Target, GDP/GTP pyrophosphokinase from Enterobacterales: MADSGEMLDEVRSQVFDDRVYVFTPKGDVVDLPAGSTPLDFAYHIHSDVGHRCIGAKIGGRIVPFTYQLQMGDQIEIITQKQPKP

Starting nanobody, numbered sequentially along the chain: QVQLVESGGGLVQAGGSLRLSCAASGFTSDDYIMAWYRQAPGKEREWVAAIIWSDGDTRYADSVKGRFTISRDNAKNTVYLQMNSLKPEDTAVYYCNVLLDDDDGDLPDYWGQGTQVTVSA

This is the structural model for those sequences.
């Protein structure tokens, strides 16, 4: 019997190994492979967003490009500026 | 007050190298992105490279990838742009930019005055 509470905890852990579910700033859900980064998220939105990405803000902080997305993260992609000196 | 001071520009022959520096001051956060942009006469300003200060992760524009390297010195709060294999097309004013994550909810950015790089054939 594979439906005990102890088995549920292990199944939940295993389910999270394959996918991560994250949010856009507008609240839309995005489904990505586990181990995905903010850059992977940016490319998933659009190739142009990925190309223009120079960072991401998650949980009120600018995260490293090596940051691995966590379930429920809300991701704001930071893109290149058009500067005017 | 945030200040960015670029240096290291100049005239160099094609195939040569230059190293640009940008010293940053006037803020204490380590939650920011430093970047280099450039603008050639009659062209739009374009992004060149960026570095996330907290861990040193970098990204580059395709036009400079493999030739330019952005790096940092944490102790001096300074970012560098090592430019190798320079081409006449790299001729531009190079601008240092910092994008700070402060408490305003925005990501304000600040710019240096720029440093000229001229690559002769």
């Amino acid at each position: 019997m594979a439906d005990s509470g102890e088995m549920l905890d292990e199944v939940r852990s295993q389910v999270f190994d394959d996918r991560v579910y994250v949010f856009t700033p507008k609240g839309d859900v995005v489904d990505l492979p586990a181990g995905s980064t903010p850059l992977d998220f940016a490319y998933h939105i659009h190739s142009d967003v990925g190309h223009r990405c120079i960072g991401a803000k998650i949980g009120g902080r600018i995260v490293p490009f090596t940051y691995q997305l966590q379930m429920g993260d809300q991701i704001e992609i930071i893109t290149q500026k058009q500067p005017k000196p | 007050q945030v200040q960015l001071v670029e240096s290291g520009g100049g005239l160099v022959q094609a195939g040569g190298s230059l190293r640009l520096s940008c010293a940053a001051s006037g803020f204490t956060s380590d939650d920011y992105i430093m970047a280099w942009y450039r603008q050639a006469p009659g062209k739009e300003r374009e992004w060149v490279a960026a570095i996330i200060w907290s861990d040193g992760d970098t990204r580059y524009a395709d036009s400079v990838k493999g030739r330019f390297t952005i790096s940092r010195d944490n102790a001096k709060n300074t970012v560098y742009l090592q430019m190798n294999s320079l081409k006449p097309e790299d001729t531009a004013v190079y601008y240092c930019n910092v994008l700070l994550d402060d408490d305003d909810g925005d990501l304000p950015d600040y710019w240096g005055q720029g440093t000229q790089v001229t690559v002769s054939a």

All structures and effects described here are model predictions, and none has been checked by experiment.

## Mutant 1

Q: What happens when the starting nanobody is changed from D to N at position 31, in CDR1, and from D to S at position 57, in CDR2?

A: The pair is expected to enhance affinity. Like the aspartate before it, binder N31 lies against target R61 and I62 and hydrogen bonds to the I62 backbone. Binder S57 keeps the packing and backbone hydrogen bond with target F65 but drops the bond to T66, a target residue that binder D55 now bonds to. Both substitutions remove a negative charge while preserving a small polar side chain, though neither can be credited alone. Both are carried forward.

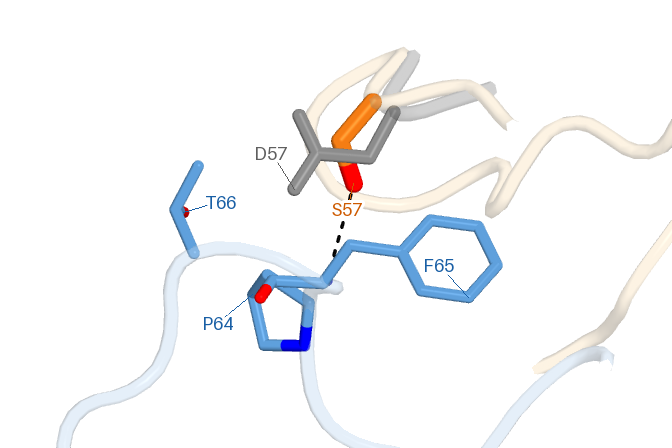
D to S at position 57 near target P64, F65 and T66, with the old side chain in gray, the new one in orange and the target in blue. These views use one predicted model apiece and draw its polar contacts as dashes; the text counts only contacts that most of the models share.

## Mutant 2

Q: How does the best design so far respond to L to F at position 99 and D to R at position 101, both in CDR3?

A: Affinity is expected to fall sharply. Binder F99 rests on target I62 and I78, whereas the leucine met K81, and binder L107 loses its contact with I78. Binder R101 gives up the salt bridge to target K57 and the packing on K57 and I62, leaving a hydrogen bond to the G60 backbone. The ring may displace its neighbor, and a positive charge may sit poorly near target K57 and R61. Neither substitution is kept.

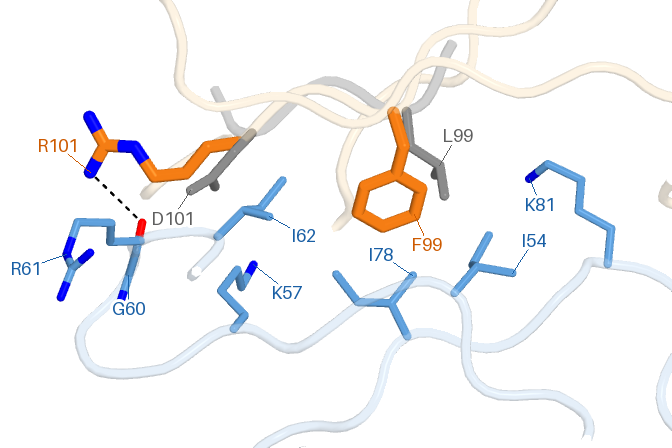
D to R at position 101 and L to F at position 99, with target K57, G60, R61, I62, I78 and K81.

## Mutant 3

Q: What follows from Y to D at position 32 in CDR1, with S to G at position 57 and R to G at position 59 in CDR2?

A: A large reduction in affinity is expected, and the mutant has no reliable binding pose. Binder Y32 only grazed target I62, but S57 held F65, and R59 lay against target L39 and F65 while hydrogen bonding to Y43 and the backbones of G50 and C53. Glycines cannot supply those side-chain contacts and may loosen the loop as well. All three substitutions are discarded.

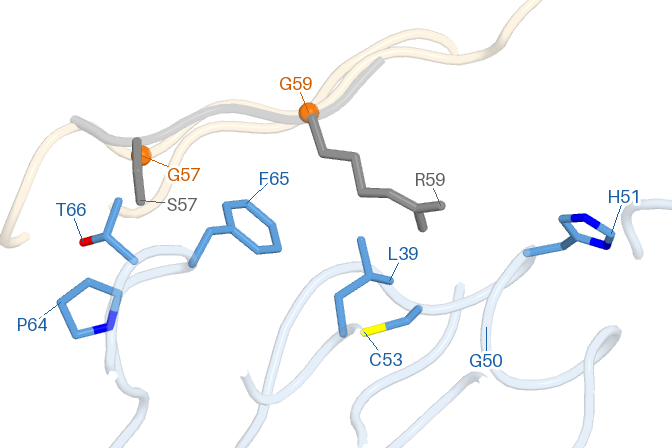
R to G at position 59 and S to G at position 57, laid onto the earlier pose near target L39, G50, C53 and F65.

## Mutant 4

Q: What is the effect of I to S at position 52 in CDR2 and D to V at position 101?

A: Together they are expected to reduce affinity. Binder I52 covered a hydrophobic patch of target I62, P64 and F65, and the shorter serine no longer reaches I62. Binder V101 still contacts target I62 but cannot pair with K57. Poorer coverage of the patch is a plausible cause, although the two effects cannot be separated. The mutant is set aside.

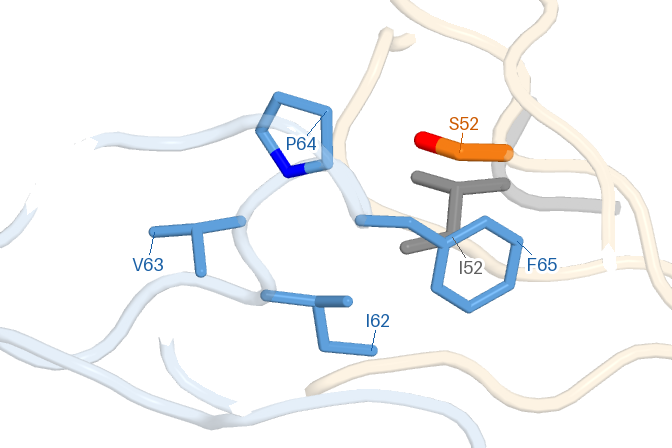
I to S at position 52, beside target I62, P64 and F65.

## Mutant 5

Q: How do I to L at position 52 and D to Y at position 106, in CDR3, affect binding?

A: They are expected to reduce affinity. Binder L52 touches the same target residues as isoleucine, while Y106 replaces a faint contact with target K57 with nothing steady. Nearby, binder D55, S57 and R59 lose hydrogen bonds to target T66, F65 and Y43, respectively. Leucine's different branching may shift CDR2 enough to disturb them. The best design so far stands.

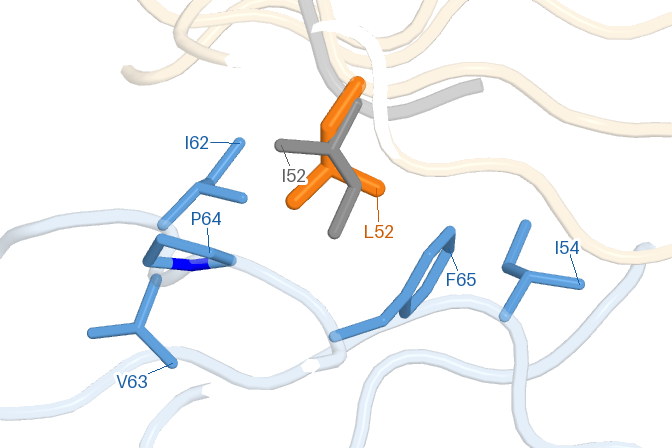
I to L at position 52, with target I54, I62, P64 and F65.

## Mutant 6

Q: What does S to I at position 57 do on its own?

A: This substitution is expected to reduce affinity greatly. Binder I57 still leans on target F65 but loses the hydrogen bond to its backbone, which binder D55 takes over. Binder I52 also leaves target I62, and binder D101 switches its salt bridge from target K57 to R61. A branched, nonpolar side chain here seems to unsettle the wider interface, and serine stays.

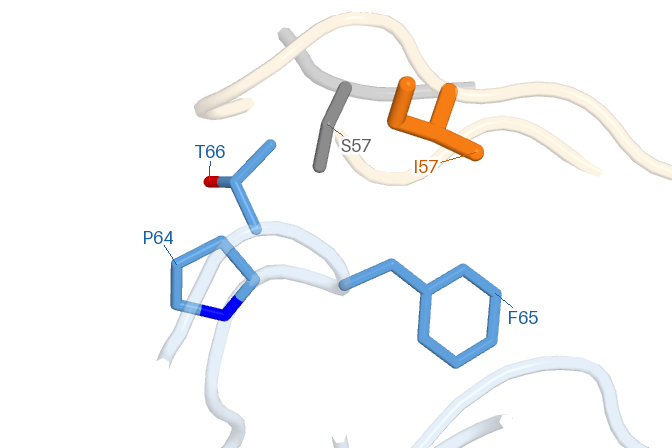
S to I at position 57, next to target P64, F65 and T66.

## Mutant 7

Q: What comes of A to L at position 50, in CDR2?

A: The expected result is a steep drop in affinity, with no dependable pose for the complex. Binder A50 sits against target I54, which framework W47 also contacts. A methyl group probably fills the available space, so a leucine would hold the two surfaces apart. Alanine is retained.

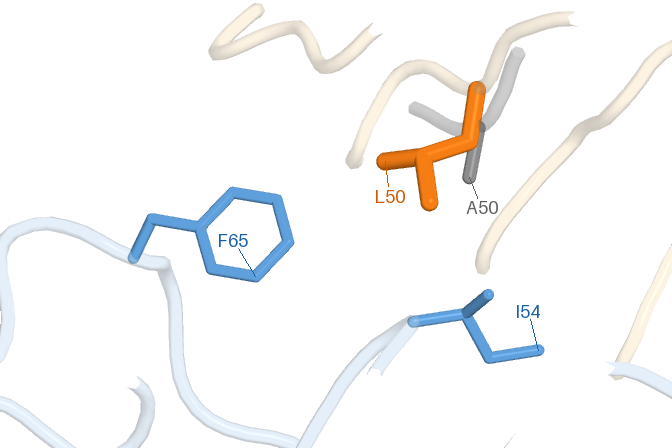
A to L at position 50, near target I54 and F65.

## Mutant 8

Q: How does the nanobody fare with Y to W at position 32 and D to I at position 55, in CDR2?

A: The pair is expected to reduce affinity substantially, and its placement on the target is uncertain. Binder D55 had contacted target P64 and hydrogen bonded to T66, a bond that an isoleucine side chain cannot make. Binder Y32 had hardly any target contact, so tryptophan might act through the shape of CDR1. The contacts do not reveal which matters more, and both are dropped.

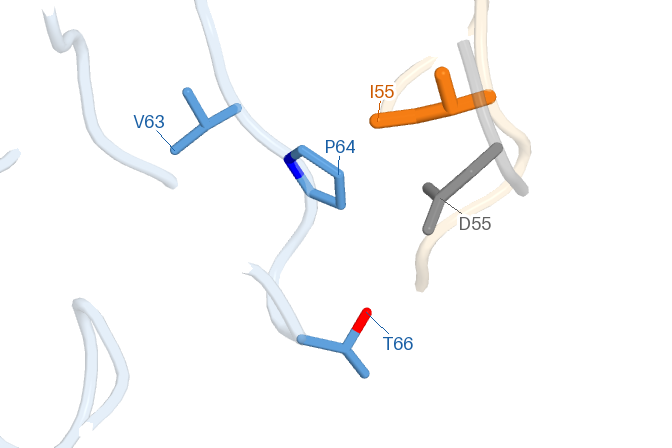
D to I at position 55, with target V63, P64 and T66.

## Mutant 9

Q: What do D to F at position 55 and R to S at position 59 bring?

A: Affinity is expected to decrease. Binder F55 lies across target V63 and P64, adding nonpolar contact but giving up the bond to T66. Binder S59 only brushes target I54 and F65, and arginine's hydrogen bonds to Y43, G50 and C53 are gone. Losing that long, multiply bonded side chain probably outweighs anything the ring adds. Neither substitution is adopted.

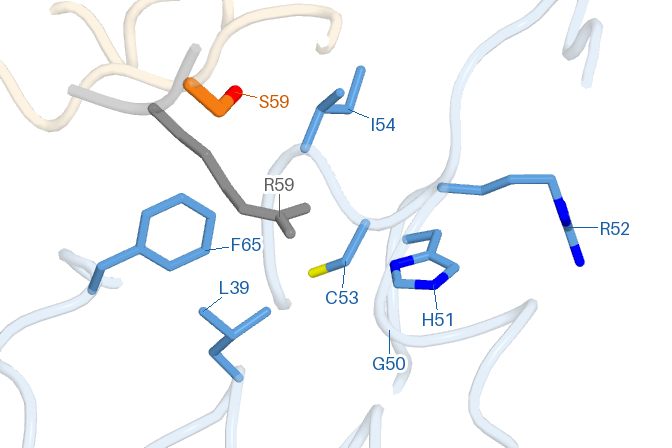
R to S at position 59, with target L39, G50, C53, I54 and F65.

## Mutant 10

Q: What happens with I to Y at position 33, in CDR1, and A to I at position 50?

A: These are expected to reduce affinity severely, and no trustworthy pose emerges. Binder I33 had nestled against target I62 and I78, and binder A50 against target I54. Both substitutions add bulk where the surfaces already meet. Crowding is the likely explanation, in keeping with leucine at position 50, so the original residues remain.

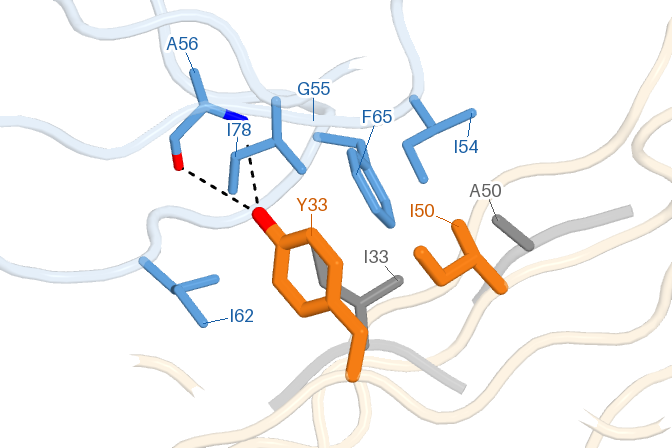
I to Y at position 33 and A to I at position 50, near target I54, I62 and I78.

## Mutant 11

Q: How do N to R at position 31 and D to S at position 109, in CDR3, change the picture?

A: A reduction in affinity is expected. Binder R31 loses the packing and backbone hydrogen bond with target I62 and brings its positive charge close to target R61. Binder S109 scarcely reaches target K81, against which the aspartate rested. Both substitutions plausibly make the nanobody a poorer match for these basic residues, and they are left behind.

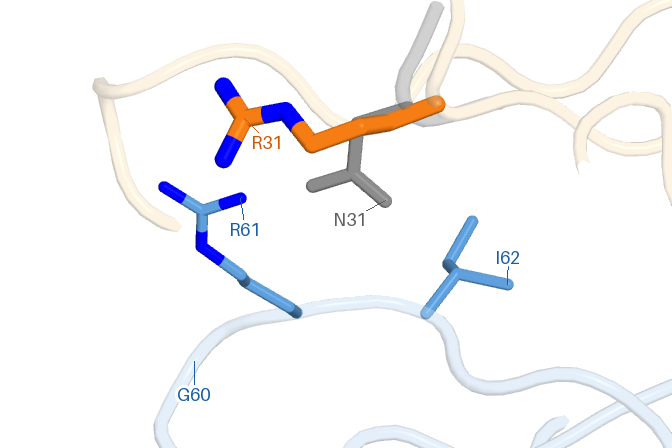
N to R at position 31, beside target G60, R61 and I62.

## Mutant 12

Q: What is the effect of S to H at position 57 alone?

A: Histidine is expected to reduce affinity by a wide margin. It touches target F65 without making serine's backbone hydrogen bond, while binder I52 loses target I62 and binder R59 loses its bond to target Y43. Taken with the isoleucine result, this suggests that the site needs a side chain that is compact as well as polar. Serine stays in place.

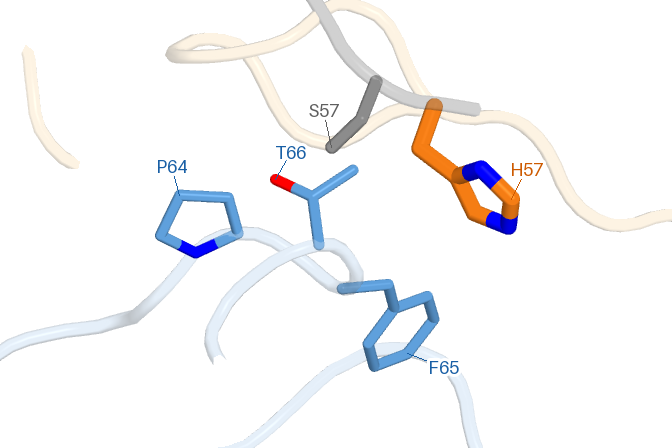
S to H at position 57, with target P64, F65 and T66.

## Mutant 13

Q: What does N to L at position 31 do by itself?

A: Affinity is expected to drop considerably. Binder L31 makes only glancing contact with target R61 and I62, the hydrogen bond to the I62 backbone disappears, and binder I52 also loses I62. Leucine is close to asparagine in size, so the missing polar group is the likely cause. Asparagine is kept.

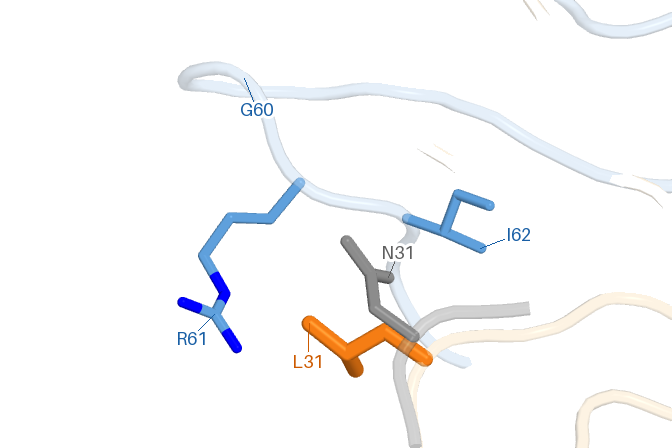
N to L at position 31, near target G60, R61 and I62.

## Mutant 14

Q: What results from Y to W at position 32, I to F at position 33 and S to H at position 54, in CDR2?

A: The combination is expected to reduce affinity markedly, and the complex cannot be placed with confidence. Binder Y32 and S54 had only skimmed target I62 and P64, respectively, whereas binder I33 fitted against I62 and I78. A ring at position 33 may crowd the interface, as suspected for tyrosine, but it is never tried alone. None of the three is retained.

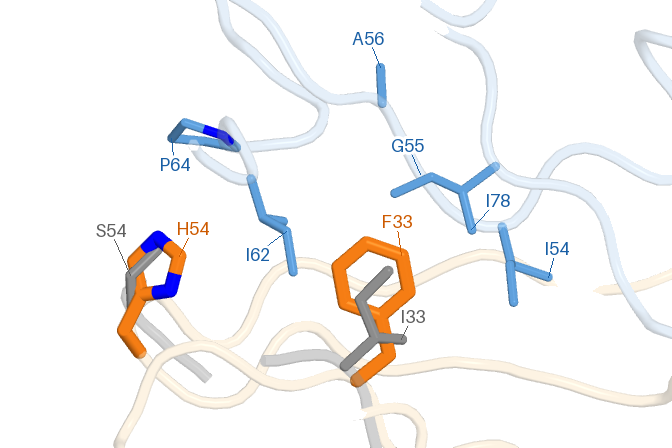
I to F at position 33 and S to H at position 54, with target I54, I62, P64 and I78.

## Mutant 15

Q: How does Y to R at position 32 affect the best design so far?

A: Arginine is expected to enhance affinity. Like tyrosine, it makes only marginal contact with target I62, so its own contacts do not explain the gain. Its neighbor, binder N31, adds a hydrogen bond to the backbone of target G60, which hints at an indirect effect on how CDR1 sits. R32 is carried forward.

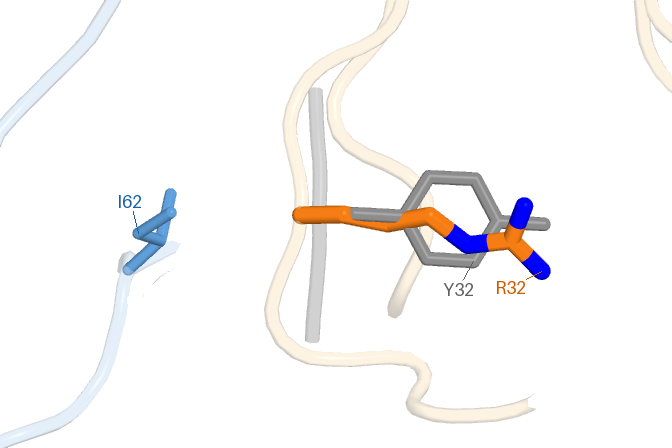
Y to R at position 32, near target I62.

## Mutant 16

Q: What happens on changing D to W at position 55?

A: In this setting, tryptophan is expected to reduce affinity. Binder W55 covers target V63 and P64 and hydrogen bonds to the I62 backbone, but the aspartate's bond to T66 is lost. So are the contacts of binder D30, I52 and R59 with target R61, P64 and Y43, respectively. These losses apparently outweigh the gains, which include a salt bridge from binder D109 to target K81. The substitution is not taken up here.

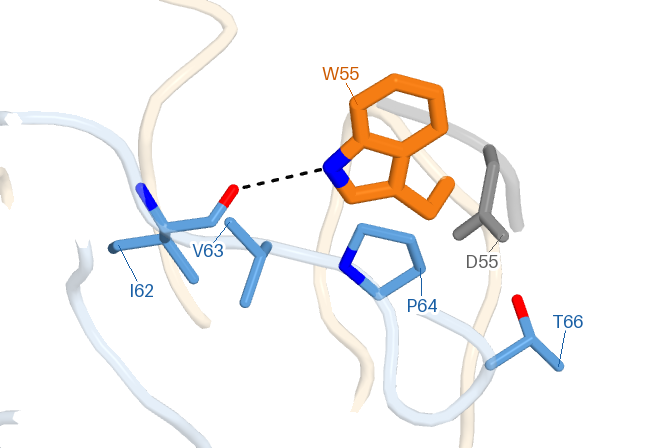
D to W at position 55, with target I62, V63, P64 and T66.

## Mutant 17

Q: What follows from S to D at position 57, L to I at position 99 and D to A at position 101?

A: The three together are expected to enhance affinity. Binder D57, the starting residue, keeps the backbone bond to target F65 and adds contact with P64. Binder I99 still meets target K81, and binder A101 trades the salt bridge with target K57 for packing on I62. Elsewhere, binder I33 regains target I54, binder D109 pairs with target K81, and binder D55 loses its bond to target T66. Closer packing may explain the gain, though no single substitution can claim it. All three are carried forward.

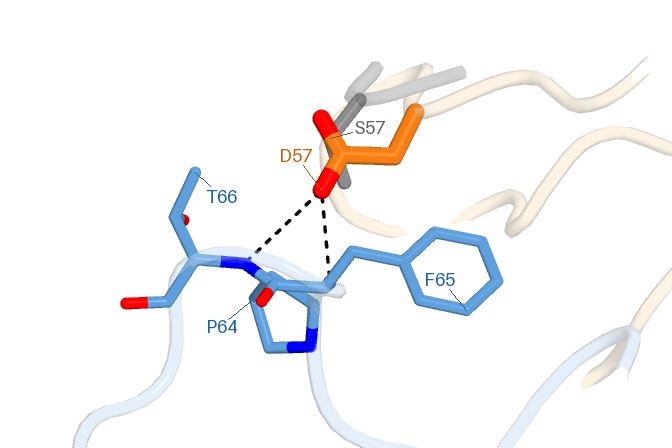
S to D at position 57, beside target P64, F65 and T66.

## Mutant 18

Q: What does D to W at position 55 do alongside binder D57, I99 and A101?

A: Here it is expected to enhance affinity. Binder W55 again covers target V63 and P64 and bonds to the I62 backbone. Binder A101 gains packing and a backbone hydrogen bond with target K57, replacing a bond from binder G105. This time the outgoing aspartate has no bond to target T66 to lose, which may be why the same substitution has the opposite effect. W55 is kept.

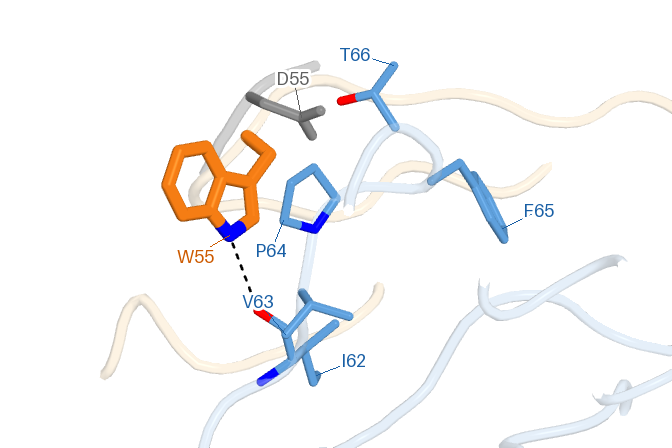
D to W at position 55, with target I62, V63, P64, F65 and T66.

## What the predictions favor

Mutant 18 is the best design overall, with a confidently modelled interface and much higher expected affinity than the start: QVQLVESGGGLVQAGGSLRLSCAASGFTSDNRIMAWYRQAPGKEREWVAAIIWSWGDTRYADSVKGRFTISRDNAKNTVYLQMNSLKPEDTAVYYCNVILADDDGDLPDYWGQGTQVTVSA

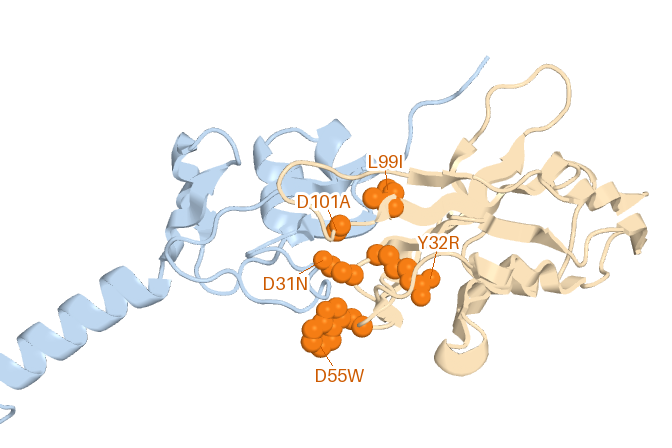
The whole final complex, with the target in pale blue, the nanobody in pale orange and the side chains that differ from the start as orange spheres.

The predictions favor a close nonpolar fit over target I54, I62, P64, F65 and I78, supplied by binder I33, W47, A50 and I52. Position 50 should stay small, and isoleucine is the safest choice at 33 and 52, although alternatives there appear only in combinations.

Around this core, the models favor hydrogen bonds to the target's backbone. That means a short polar residue at binder position 31, asparagine in the best design, for target G60 and I62; serine or aspartate at 57 for F65; and the long arginine at 59 for G50 and C53. Binder D30 and D109 complement target R61 and K81, with framework Y37 and W111 also holding K81. A salt bridge from binder position 101 appears dispensable.

Arginine at binder position 32 is favored, probably indirectly, while tryptophan at 55 helps only in the design carrying D57, I99 and A101. The predictions argue against extra bulk at binder positions 33, 50 and 57, leucine at 31, a shortened side chain at 59, and positive charges aimed at target K57 or R61.